Q: The target is the Lsr2 dimerization domain-containing protein from Nocardiaceae.

Target sequence: MPKKTIVQFLDDLDGKELPEDTEPTFITYKGTSYKLYLSDINKGKLDTALEKFIKDAEVVTAGTAAGAGGGFGAKPAAQVRVEAAGHTLAEVRAWAMQQDGLKVSEKGRLSEEVWTKFEEAHSS

Starting minibinder: SLSKEEQEAILRNIRRYKAKLKAVKAGGDSDAAEIPRLQLLIIILILMLLAETDDEDAQENLQDALAAVAEDGDVDYAEDAAEDYVNSQ

The two are predicted to dock like this:
Amino acid sequence: MPKKTIVQFLDDLDGKELPEDTEPTFITYKGTSYKLYLSDINKGKLDTALEKFIKDAEVVTAGTAAGAGGGFGAKPAAQVRVEAAGHTLAEVRAWAMQQDGLKVSEKGRLSEEVWTKFEEAHSS
Amino acid sequence: SLSKEEQEAILRNIRRYKAKLKAVKAGGDSDAAEIPRLQLLIIILILMLLAETDDEDAQENLQDALAAVAEDGDVDYAEDAAEDYVNSQ
Repeated sequence: MPKKTIVQFLDDLDGKELPEDTEPTFITYKGTSYKLYLSDINKGKLDTALEKFIKDAEVVTAGTAAGAGGGFGAKPAAQVRVEAAGHTLAEVRAWAMQQDGLKVSEKGRLSEEVWTKFEEAHSS
Repeated sequence: SLSKEEQEAILRNIRRYKAKLKAVKAGGDSDAAEIPRLQLLIIILILMLLAETDDEDAQENLQDALAAVAEDGDVDYAEDAAEDYVNSQ
């Protein structure tokens, strides 16, 4: 008789048995990432429960924030200098939206290019 | 939407995680990482109830329960709020 090792997952919300091929769900909350195993039904309930809170929330991705090598909240050096000179994110965004050829989102972080060009234009 | 049976199951699971949380707090330092995890599970369960209702008073009460757990770890308040909601259905 061949032997087979079985991994048994239990649903983290209700304790019910899950298929052995259940994909984990990852949640980051207050800076800590948690791995949860949830049934498809409970994944759906979680999605529904979160919809009210995330539909208008700012999307932050490693690609948007990470152009400067790490993706863990490091600010571009130009941003640090511009903010030290007394300029706000909102001011820089409004300025950048008036510039031809700059790609500027209405929300979220501004690219290093935007901060660098603002700094060049304002010589602070 | 949630059936009454599903809402009652959510309330039972809030109670289960509240009991586990109190046991961890009483039982020692080796389980300290479980406290924020159990609080998050309770928050998720309250979020499921909050998504169920369009009643503004129920929404406010459940939002207060979320804040109580998240800010103060007050799982007794959270259970009371969840029980009041489920029993009103």

A: All structures and binding effects here come from computation, not measurement.

Q: The binder's A51, in helix 2, rests against the target's T48 and A49. What does A51K do?

A: The mutant ranks lower, and the prediction cannot place it reliably on the target. A long, charged lysine probably fits poorly where alanine sits close to the target helix. The starting design remains the current lead.

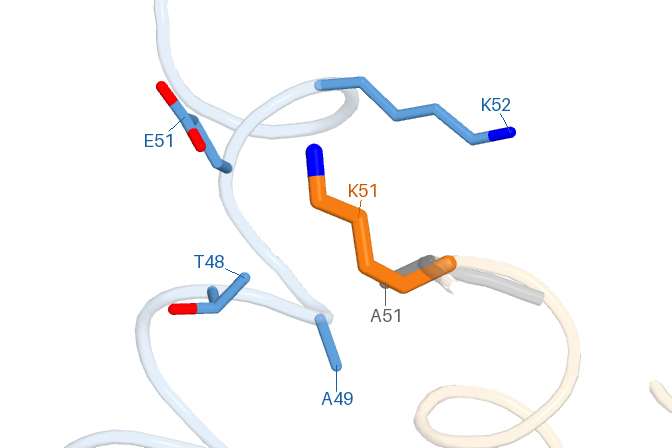
A51K near the target's T48, A49, E51 and K52, with the old side chain gray, the new one orange and target residues blue. Throughout, dashed lines are the polar contacts of just the one model drawn; the description keeps to bonds found in a majority of the models.

Q: L50, also in helix 2, touches the target's F53. What about L50Q?

A: The ranking is about the same, so the mutation is not kept. Glutamine leaves F53 and hydrogen-bonds to the target's K52, plausibly an even trade of a hydrophobic contact for a polar one.

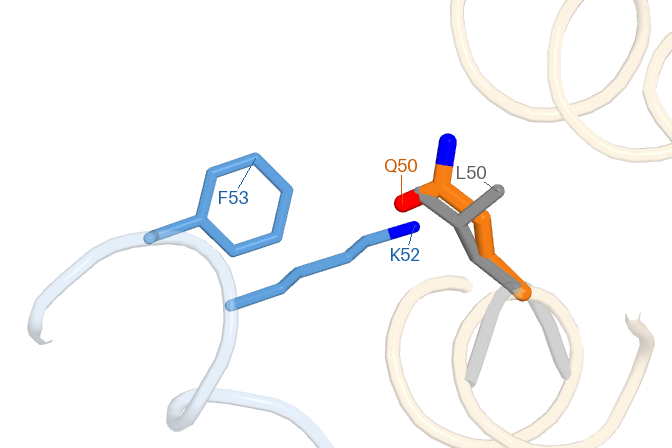
L50Q with the target's K52 and F53.

Q: E6 in helix 1 forms a salt bridge with the target's K45, and P36 in helix 2 grazes its Y34. How do E6L and P36T fare together?

A: They come out behind in the prediction and are dropped. The mutant's binding position is uncertain. Leucine cannot pair with lysine's charge, which may explain the loss, though P36T could contribute.

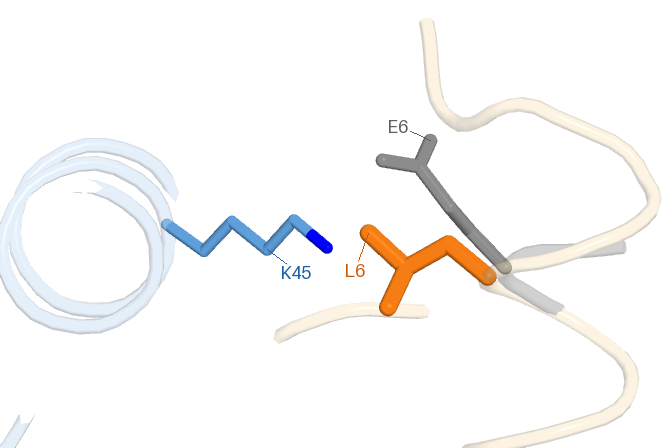
E6L laid onto the earlier pose, beside the target's K45.

Q: R16 in helix 1 brushes the target's L13, D14 and G15. R37 in helix 2 forms a salt bridge with its D12 and lies against Y34. What happens with R16D plus R37W?

A: The pair is expected to reduce affinity and is discarded. No dependable arrangement of the complex emerges. Tryptophan cannot replace the salt bridge, and aspartate brings negative charge toward an acidic loop, so either could be responsible.

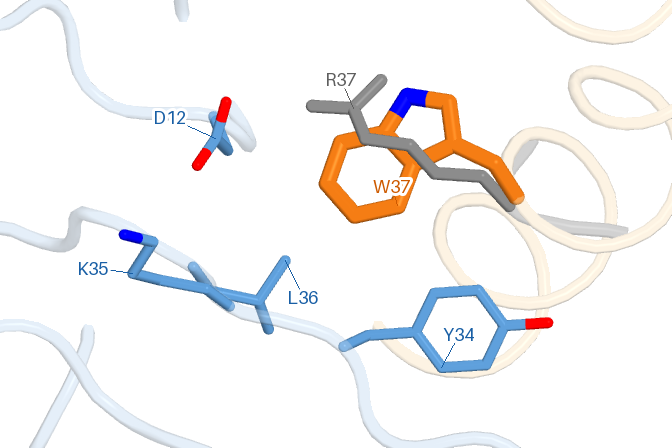
R37W with the target's D12, Y34, K35 and L36.

Q: I43 in helix 2 touches the target's Y29, and the backbone of A70 in helix 3 hydrogen-bonds to its K30. What about I43M with A70D?

A: This mutant ranks higher and becomes the current lead. M43 keeps Y29 and also reaches the target's F72. D70 lies against Y29, hydrogen-bonds to it and forms a salt bridge with K30. Flexible methionine suits aromatic neighbors and aspartate complements lysine, but their contributions cannot be separated.

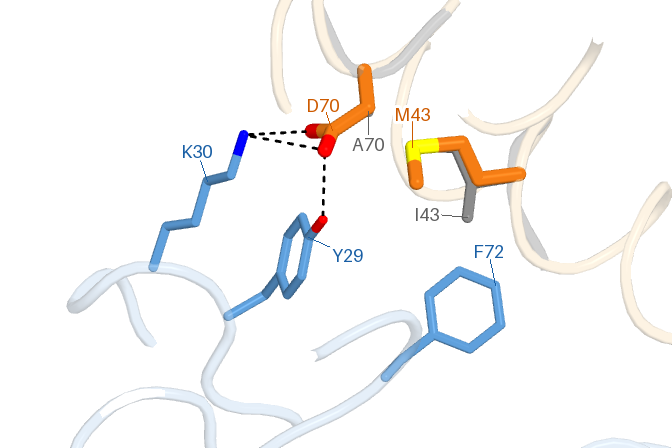
A70D and I43M with the target's Y29, K30 and F72.

Q: L50 still touches the target's F53, while E52 in helix 2 has no lasting contact. How does L50Q do alongside E52D?

A: The predicted effect is positive, and both are carried forward. Q50 again hydrogen-bonds to the target's K52, while D52 makes no regular contact. Elsewhere, the binder's A51 gains contact with T48, its L66 meets F72, and its D70 hydrogen-bonds to the F72 backbone. The interface may settle differently, but L50Q alone was neutral on the starting design, so neither mutation can take sole credit.

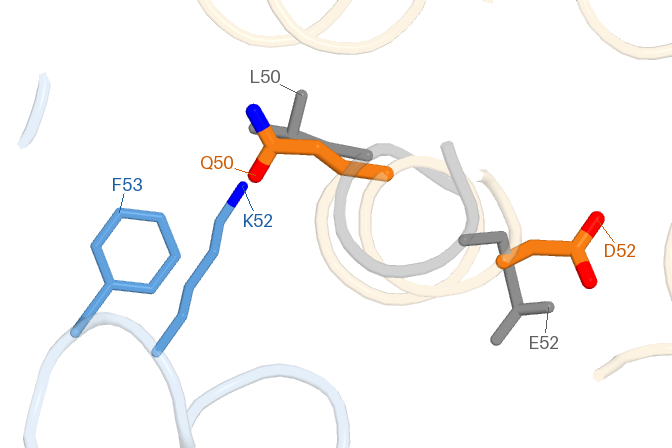
L50Q and E52D with the target's K52 and F53.

Q: E60 in helix 3 does not consistently touch the target. Does E60A matter?

A: The prediction is essentially unchanged, and the current lead stays. Alanine is no more engaged, suggesting that this charge contributes little to binding.

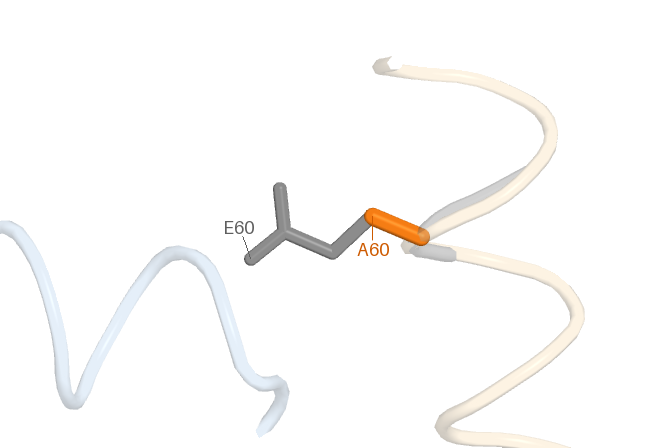
E60A, with no target residue close enough to draw.

Q: The binder's L2, in the opening loop, leans on the target's K45, which also pairs with E6. What do L2M and E6T do?

A: They are computed to be strongly unfavorable and are not kept. M2 loses its hold on K45, and T6 only skims it. The binder's A51 also loses T48, and D70 loses its bond to the F72 backbone. Gripping both the hydrocarbon stem and charged tip of K45 probably anchors this end, though the two losses are not isolated.

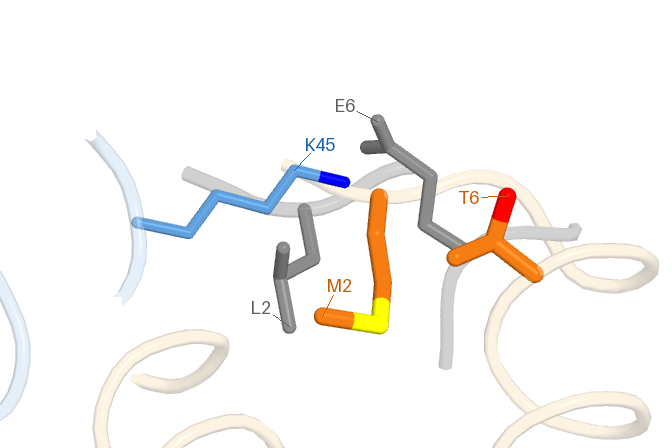
E6T and L2M with the target's K45.

Q: Back at E60, outside the contact surface, what about E60D?

A: It ranks about level with the current lead, which stands. The shorter acid also stays clear of the target, so side-chain length seems to matter little here.

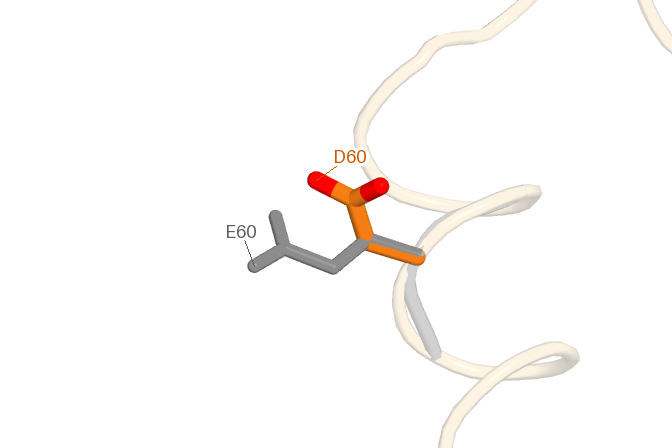
E60D, with no target residue near enough to show.

Q: E5 in helix 1 has no persistent contact, and L40 in helix 2 nestles against the target's Y29 and Y34. How does E5R with L40F fare?

A: The predicted effect is negative, so both are dropped. R5 stays unengaged, and F40 keeps both tyrosines while adding the target's I27. However, the binder's Y17 loses L13, L41 loses D12, and M43 loses F72. The larger ring may shift its neighbors, but the charge reversal could also matter.

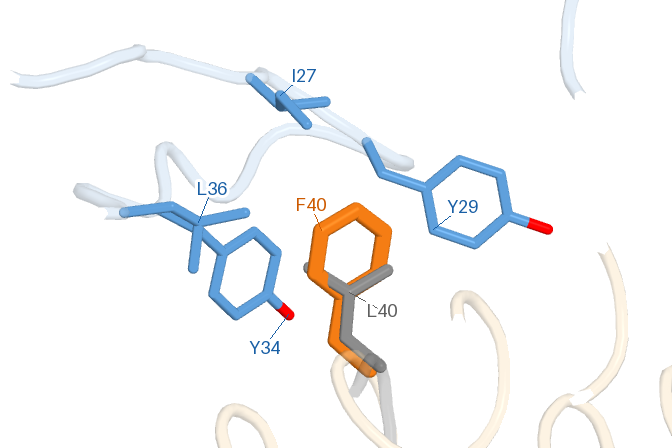
L40F with the target's I27, Y29, Y34 and L36.

Q: Y17 in helix 1 hydrogen-bonds to the backbone of the target's D12 and touches L13. What does Y17L do?

A: It is expected to enhance affinity, giving a new current lead. L17 only grazes D12 and L13, but the binder's R16 now hydrogen-bonds to the L13 backbone, and L41 gains contact with L13. Meanwhile, D70 loses its bond to the F72 backbone, and the binder's E71 loses the target's G73. The smaller side chain may let neighboring residues fit the target loop better.

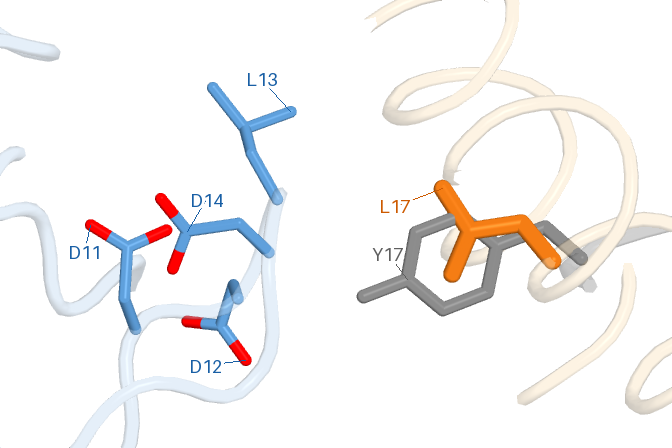
Y17L with the target's D11, D12, L13 and D14.

Q: And L40A, at the leucine that meets the target's Y29 and Y34?

A: That mutant comes out far behind in the prediction, so leucine stays. Alanine retains Y34 but loses Y29, probably leaving a gap against this aromatic surface.

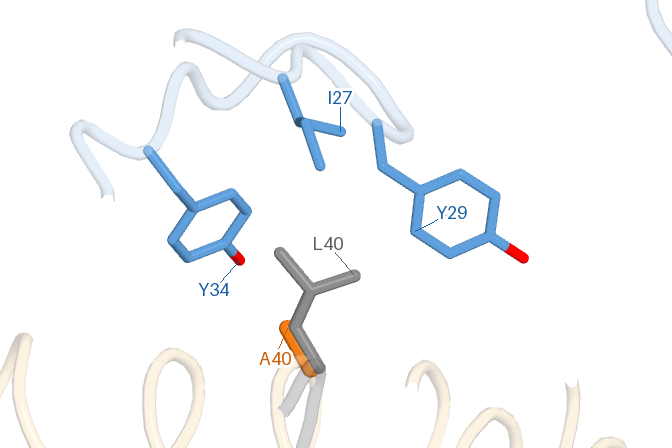
L40A with the target's I27, Y29 and Y34.

Q: The binder's D72 in helix 3 has no regular partner on the target. What about D72E?

A: The computed effect is neutral, and it is not adopted. Glutamate keeps the charge and finds no partner either.

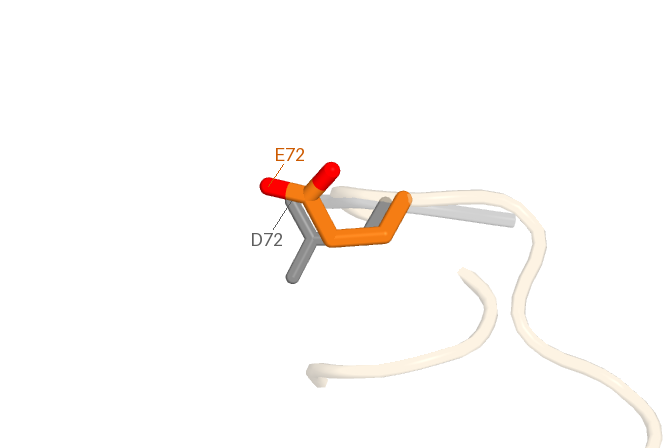
D72E, with no target residue within drawing range.

Q: Q63 in helix 3 lightly touches the target's F53. How does Q63A compare?

A: It ranks about the same, leaving the current lead in place. The faint contact disappears and apparently contributes little.

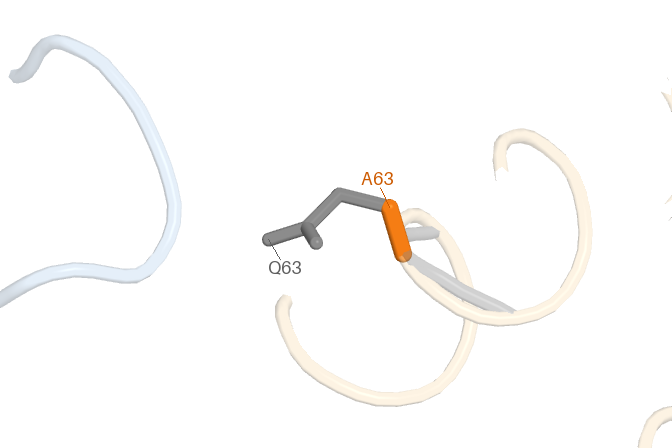
Q63A, with no target residue close enough to appear.

Q: Suppose Q63A, at that same glancing contact, is paired with A9S, at a helix 1 position off the interface?

A: The prediction hardly moves, and neither is kept. Neither S9 nor A63 engages the target, which likely explains the indifference.

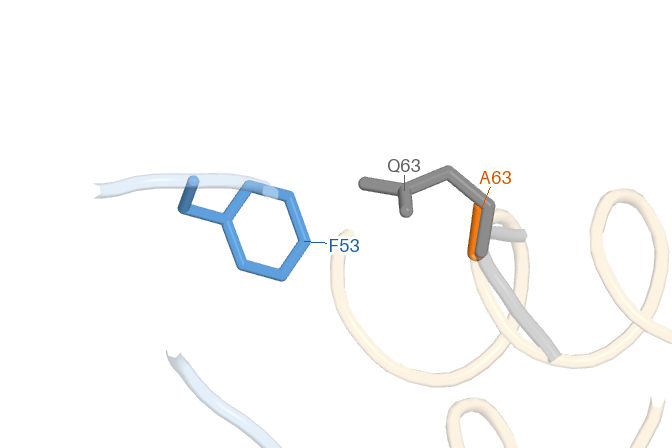
Q63A with the target's F53.

Q: What does L40F do alone, replacing the leucine against the target's Y29 and Y34?

A: It ties, roughly, with the current lead and is not retained. Phenylalanine again adds I27, so bulk seems tolerated without being rewarded. This does not prove that E5R caused the earlier loss, because the binder now also carries Y17L.

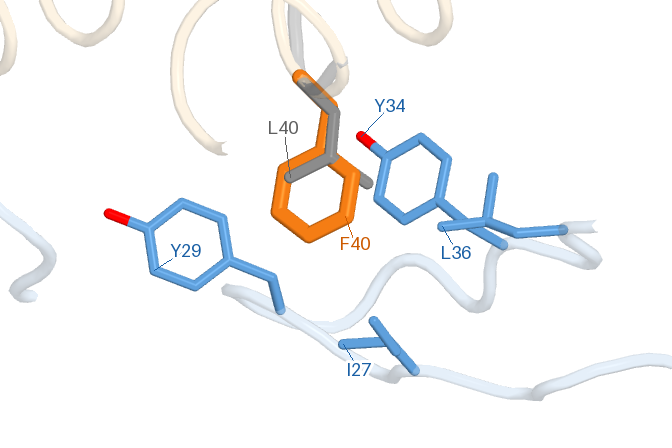
L40F beside the target's I27, Y29, Y34 and L36.

Q: Which design is best overall?

A: The one carrying Y17L, I43M, L50Q, E52D and A70D. It ranks far higher than the start, and its interface is predicted with confidence.

Final sequence: SLSKEEQEAILRNIRRLKAKLKAVKAGGDSDAAEIPRLQLLIMILILMLQADTDDEDAQENLQDALAAVDEDGDVDYAEDAAEDYVNSQ

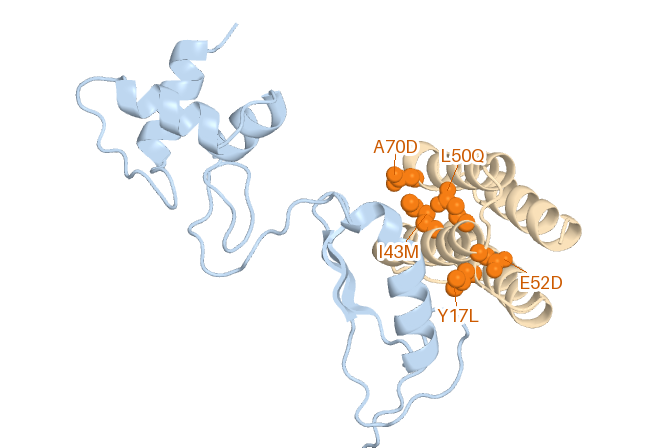
The whole final complex, with the target pale blue, the binder pale orange and side chains that differ from the start as orange spheres.

Q: What does this target want from a binder?

A: The predictions favor a hydrophobic face on helix 2. The binder's L40 and M43 cover the target's Y29, with L40 also meeting Y34. L41, I44 and L45 gather around the target's L13, M48 meets its K45 and L46, and L47 meets F53, though these five binder positions were never varied. Position 40 needs a large hydrophobic side chain, while 51 does better with alanine than lysine.

Around that core, the favored design matches charges: binder E6 with target K45, supported by L2; binder R37 with target D12; and binder D70 with target K30. Evidence for each comes from paired mutations. The binder's R16 and Q50 add hydrogen bonds to the target's L13 backbone and K52, and leucine is preferred over tyrosine at 17. The changes tried at binder positions 9, 60, 63 and 72 make little difference. The predictions argue against shrinking L40, crowding A51, or giving up the salt bridges to K45 and D12.